The target was an AraC family domain protein, a two-component transcriptional regulator from an unclassified Anoxybacillus.

Target sequence: MKLLIAERDHHERIALEWLISAYSLPISSVLTASTLSKTMELLEKEAPDILYIELDMVPSENWGRMTRYVKSFCRRIITVTAEATFVRAKQALEWQSVDLLIKPIEPVKN

Starting minibinder sequence: DRDDERIRRLVEATRPVFREAGRERGYTLAETLRIHRAFVIAQLRENPNIEELSEEELDAWLEERRELAREFARR

A model of the two together, with the target as the first chain:
Amino acid sequence: MKLLIAERDHHERIALEWLISAYSLPISSVLTASTLSKTMELLEKEAPDILYIELDMVPSENWGRMTRYVKSFCRRIITVTAEATFVRAKQALEWQSVDLLIKPIEPVKN
Amino acid sequence: DRDDERIRRLVEATRPVFREAGRERGYTLAETLRIHRAFVIAQLRENPNIEELSEEELDAWLEERRELAREFARR
Repeated sequence: MKLLIAERDHHERIALEWLISAYSLPISSVLTASTLSKTMELLEKEAPDILYIELDMVPSENWGRMTRYVKSFCRRIITVTAEATFVRAKQALEWQSVDLLIKPIEPVKN
Repeated sequence: DRDDERIRRLVEATRPVFREAGRERGYTLAETLRIHRAFVIAQLRENPNIEELSEEELDAWLEERRELAREFARR
């Protein structure tokens, strides 16, 4: 299985790669992109089985085009956002995302 | 790479805690991974300079993270 990680934060990309390894997930190839343009290039060029993408990197003017790329070039989508809003939930549903993850995730203190 | 290796050590040091919690609570692998990821990202955001720690400081920091992971997983 081929995974594309579309995430701007370096540490989050690396942490995800190590978690995949630590849990022995069946991912044979990991690709990364830190910009929208690279994400779109790799979607078209590589057709990954799974896309992990932060929605916050997709400008509204590119939403329609990005939607076409996602639906054309990958099978399963995990979305992540720093904003726990109705708009983000609607966007995740539009892409039939298997999950919407919220950033930042903080330890529970009480 | 040095930050790559230190992130690996954080993941590996805390994995037993999250696997034990998942087993105790009946979490799926996906749920366990989700909580573990949340913890790791939170620690990296709160501690952006782990690459600057000496080996002794890193070992102590990782030990603290194991204890914090236990508290995080109880929620």

All structures and binding outcomes described here were computed predictions, and none was measured.

The first candidate carried R8E in helix 1 of the binder, where R8 had rested against target W18. With the starting design as the baseline, R8E lowered predicted affinity for the target. The candidate could not be placed reliably, so its contacts were unknown. Arginine can lay its positive charge over a tryptophan ring, and the shorter, negative glutamate was probably a poor substitute.

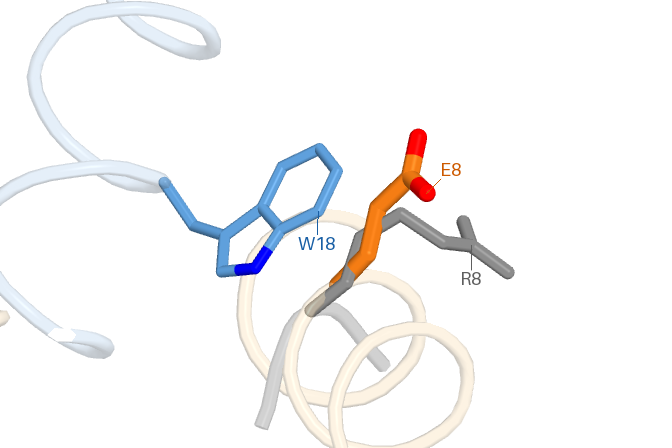
R8E is shown with target W18, with the old side chain in gray, the new one in orange and the target residue in blue. Here and below, any dashes link polar atoms that lie close in one sampled model; the text goes by what most predictions agree on, which may be fewer bonds.

In binder helix 2, L44Y replaced a leucine that had only grazed target H11 and A15. Against the running best, still the starting design, L44Y was predicted to lose on binding. No dependable pose emerged, although the larger, more rigid tyrosine may have lacked room beside the target helix.

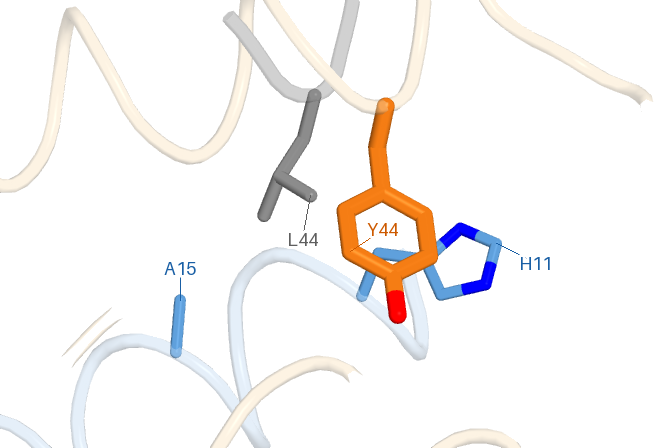
L44Y is shown with target H11 and A15.

D4F altered a helix 1 aspartate that had contacted target I14 and made a backbone hydrogen bond to target W18. Judged against the running best, D4F conferred greatly diminished binding in the prediction. The arrangement of the complex was uncertain, leaving no contacts to explain why a phenyl ring fared so poorly near these hydrophobic residues.

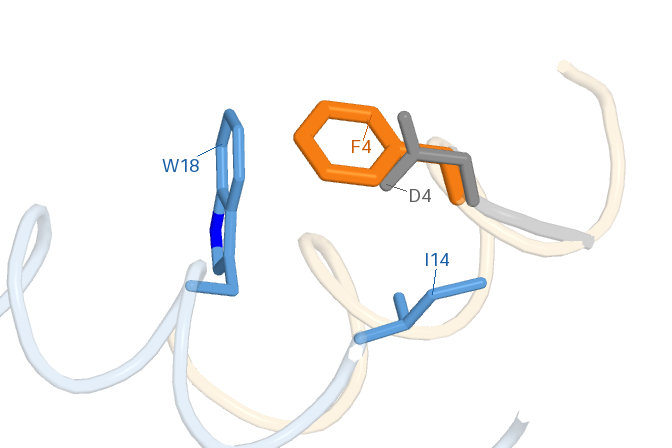
D4F is shown with target I14 and W18.

The next candidate combined D4R, at the same site beside target I14 and W18, with L33I in helix 2, where the leucine had touched target L19 and Y23. What the pair did to predicted binding was strengthen it, and this candidate became the running best. Binder R4 kept the aspartate's contacts, packed against target W18 and formed a salt bridge with target E17. Binder I33 exchanged target L19 for L25 while retaining Y23. Elsewhere, binder I7 left target H11, and binder R45 no longer sat near the like charge of target K103. The salt bridge was a plausible source of the gain, but this comparison did not separate the edits.

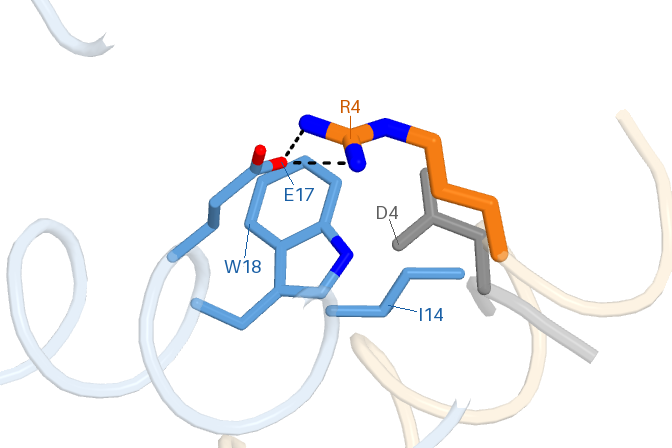
D4R is shown with target I14, E17 and W18.

R19Q changed a helix 1 arginine that had leaned on target Y23. The effect of R19Q on predicted binding was about neutral, and the running best stood. Glutamine maintained the contact, suggesting that it did not depend on a positive charge.

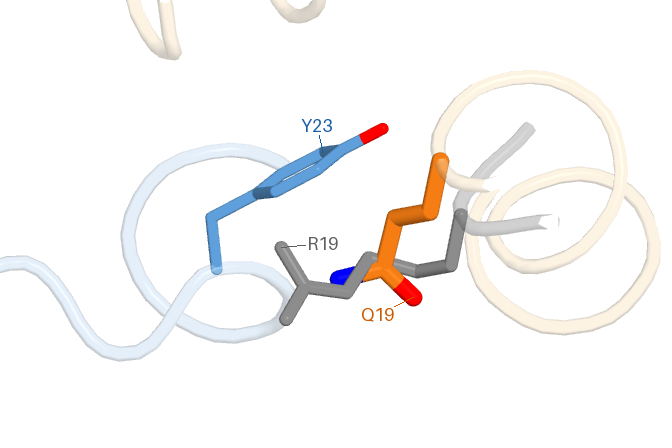
R19Q is shown with target Y23.

V11G and I41V were made together. V11 in helix 1 had packed against target W18 and L19, and I41 in helix 2 against target E12. With the running best as the baseline, the pair sharply lowered predicted affinity. Binder G11 scarcely reached target W18, while binder V41 met target H11 and E12. The binder shifted, bringing its D3 against target H10 and its own E12 and H36 against target W18, which its R4 no longer held. Glycine removes a hydrophobic side chain and tends to destabilize helices, so it may have driven the loss, although I41V could also have contributed.

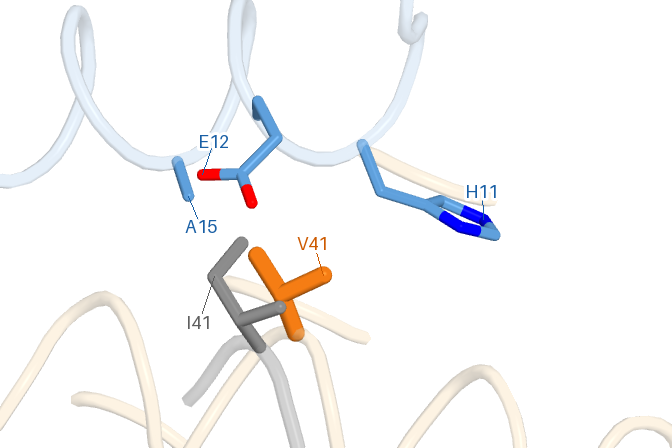
I41V is shown with target H11, E12 and A15.

I35N replaced a helix 2 isoleucine that had made no consistent contact with the target. Against the running best, I35N was predicted to win on binding, and it was carried forward. Binder N35 lay against P107 and V108 in a target loop and hydrogen-bonded to the V108 backbone. Binder Y27 and E31 also reached V108, and Y27 gained a hydrogen bond to target N110. The asparagine amide probably secured the loop through a bond that an isoleucine side chain cannot form.

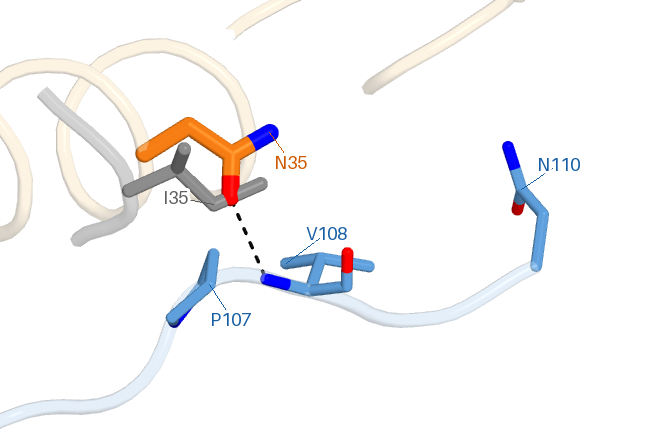
I35N is shown with target P107, V108 and N110.

Another candidate paired H36L and I41D in helix 2. Binder H36 had touched target L19 and Y23 and hydrogen-bonded to the latter, while binder I41 had contacted target E12. Judged against the running best, the pair conferred much weaker predicted binding. The candidate had no trustworthy pose. Leucine could not reproduce the histidine's hydrogen bond, and aspartate would put a negative charge near target E12, so either edit could have been responsible.

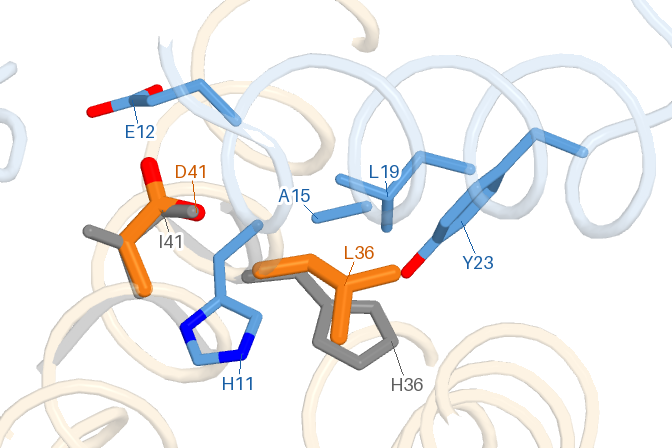
H36L and I41D are laid onto the earlier design's pose, with target H11, E12, A15, L19 and Y23.

R4W removed the helix 1 arginine that had contacted target I14 and W18 and paired with target E17. What R4W did to modelled binding was weaken it. Tryptophan touched the same residues and preserved the backbone hydrogen bond, but the salt bridge was gone. Together with D4F, this suggested that the site rewarded a complementary charge more than aromatic bulk.

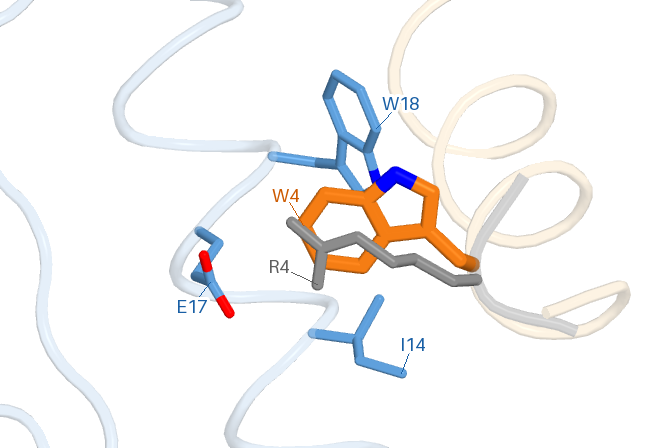
R4W is shown with target I14, E17 and W18.

R15Y in helix 1 was combined with A38R in helix 2. Binder R15 had contacted target A22 and Y23 and hydrogen-bonded to the A22 backbone, and binder A38 had sat against target P107. The effect of the pair on predicted binding was negative. Binder Y15 kept the packing without the hydrogen bond, and binder R38 only brushed target I102, P104 and I105. The binder gained contacts with target H11 and L101, but its Y27 and E31 lost theirs with the target loop. The missing hydrogen bond, crowding at the loop or both may have accounted for the decline.

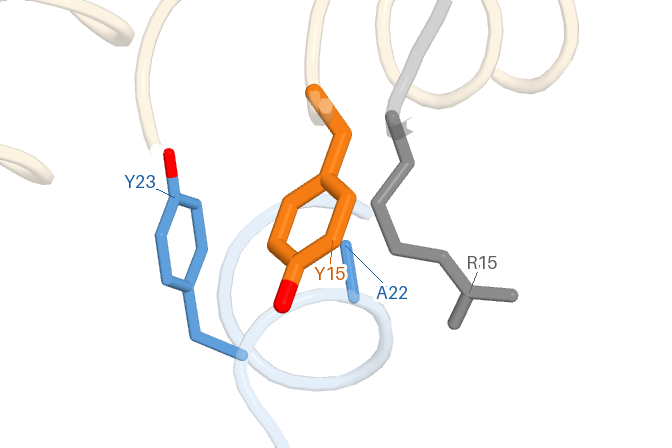
R15Y is shown with target A22 and Y23.

R37E reversed the charge of a helix 2 arginine that had formed a salt bridge with target E12, touched target L19 and hydrogen-bonded to target Y52. With the running best as the baseline, R37E greatly lowered predicted affinity. Glutamate retained the L19 and Y52 contacts and reached target I105, but lost the salt bridge. Binder R34 and A38 also lost their contacts with target E106 and P107, respectively. Replacing attraction to target E12 with repulsion was the likely cause.

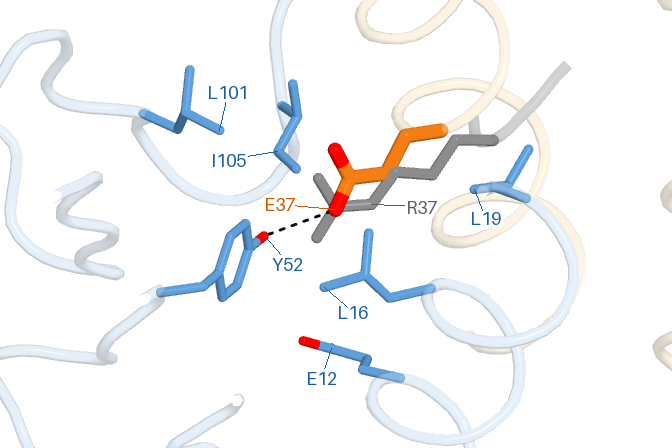
R37E is shown with target E12, L16, L19, Y52, L101 and I105.

R37K put lysine in place of the same arginine, the partner of target E12, L19 and Y52. Against the running best, R37K was expected to lose on binding. Lysine kept these interactions and added target L16, so the local contacts did not explain the result. The binder also gained contacts with target H11 and L101 but lost some with target E106, V108 and N110. Positive charge alone seemed insufficient, perhaps because arginine's broader head group better positioned helix 2 against the loop.

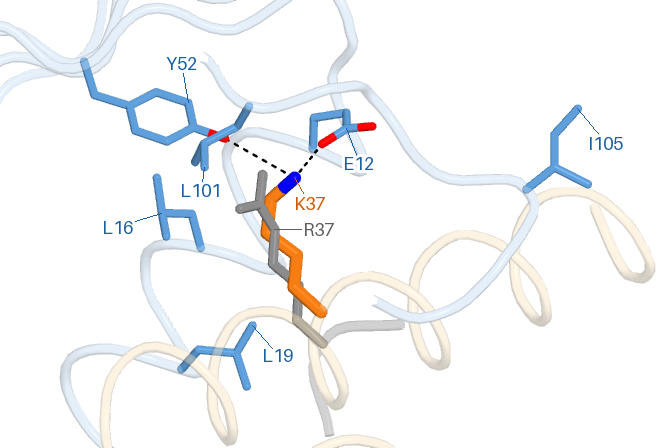
R37K is shown with target E12, L16, L19, Y52, L101 and I105.

A38M lengthened the helix 2 side chain that had rested on target P107. Judged against the running best, A38M conferred diminished predicted binding. Methionine contacted target P104 instead. Binder R34 gained a salt bridge with target D99, but binder Y27 and E31 lost their loop contacts, as they had in the candidate containing A38R. A small residue at binder position 38 probably allowed the loop to approach closely.

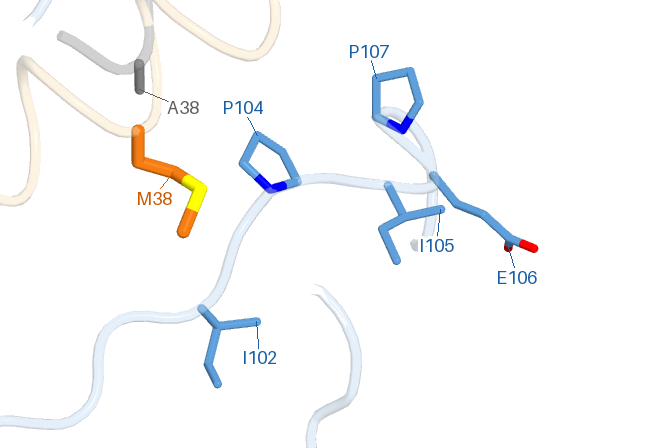
A38M is shown with target I102, P104, I105, E106 and P107.

R19Q was next paired with I41L, at binder sites that had touched target Y23 and E12, respectively. What the pair did to predicted binding was strengthen it greatly, making this candidate the running best. Binder Q19 stayed on target Y23, while binder L41 kept target E12 and added target I105. Binder R37 and A38 also reached I105, and R37 gained target L16, although binder Y27 left target V108. Because R19Q alone had been neutral in an earlier background, I41L probably supplied the gain. Leucine branches farther from the backbone than isoleucine, which may have fitted it better between the target's helix and loop.

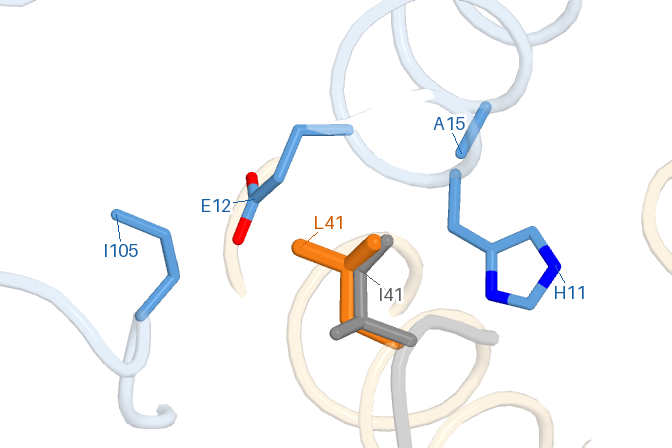
I41L is shown with target H11, E12, A15 and I105.

I33L restored the original leucine in helix 2, where isoleucine had contacted target Y23 and L25. The effect of I33L on computed binding was roughly neutral, and the edit was not kept. Leucine made the same contacts, and binder L29 also reached target L25. This tolerance suggested that D4R had provided most of the earlier joint gain with L33I.

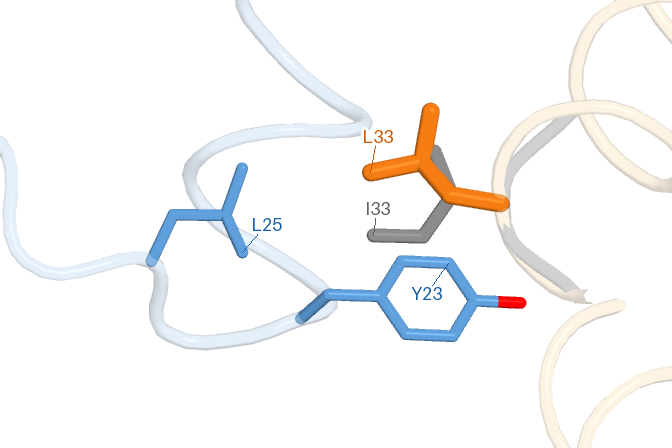
I33L is shown with target Y23 and L25.

V11I enlarged the helix 1 valine that had lain against target W18 and L19. V11I kept predicted affinity near the baseline of the running best, which was retained. Isoleucine held those contacts and added target A15, while binder I7 lost its contact with target W18. The changes may have offset each other.

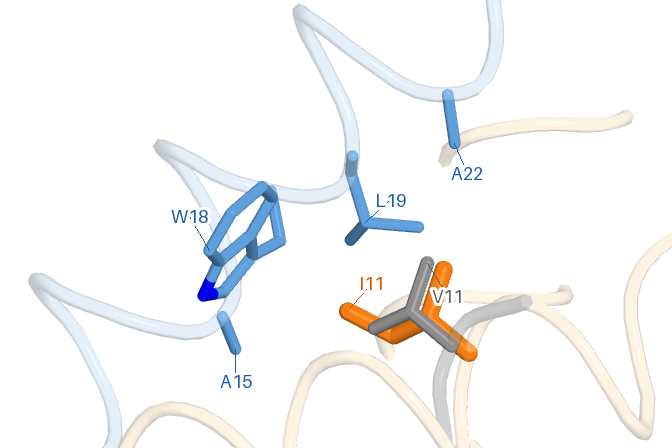
V11I is shown with target A15, W18, L19 and A22.

The best design overall carried D4R, R19Q, L33I, I35N and I41L. It had a confidently modelled interface and was predicted to bind far better than the starting design.

Final sequence: DRDRERIRRLVEATRPVFQEAGRERGYTLAETIRNHRAFVLAQLRENPNIEELSEEELDAWLEERRELAREFARR

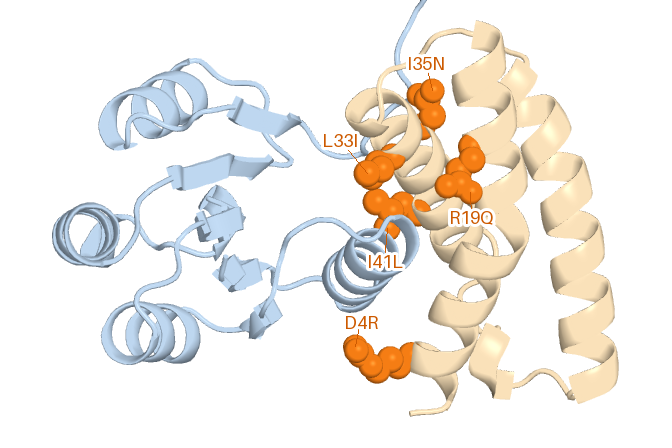
The final complex is shown with the target in pale blue, the binder in pale orange and the side chains that differ from the start as orange spheres.

Along binder helix 1, the predictions favored arginine at position 4 to pair with target E17, arginine at position 8 against target W18, and valine or isoleucine at position 11 against target W18 and L19. Near target Y23, they accepted arginine or glutamine at position 19 and leucine or isoleucine at position 33 of helix 2. Farther along helix 2, they favored asparagine at position 35 to bond with the target V108 backbone, arginine at position 37 for target E12 and Y52, a small alanine at position 38 beside target P107, and leucine at position 41 to reach target I105.

The predictions disfavored aromatic residues at binder position 4, glutamate at 8, lysine and especially glutamate at 37, methionine at 38 and tyrosine at 44. They also supported retaining the side chain at binder position 11 and the hydrogen-bonding binder residues R15 and H36, and avoiding valine or aspartate at 41, although that evidence came only from paired edits.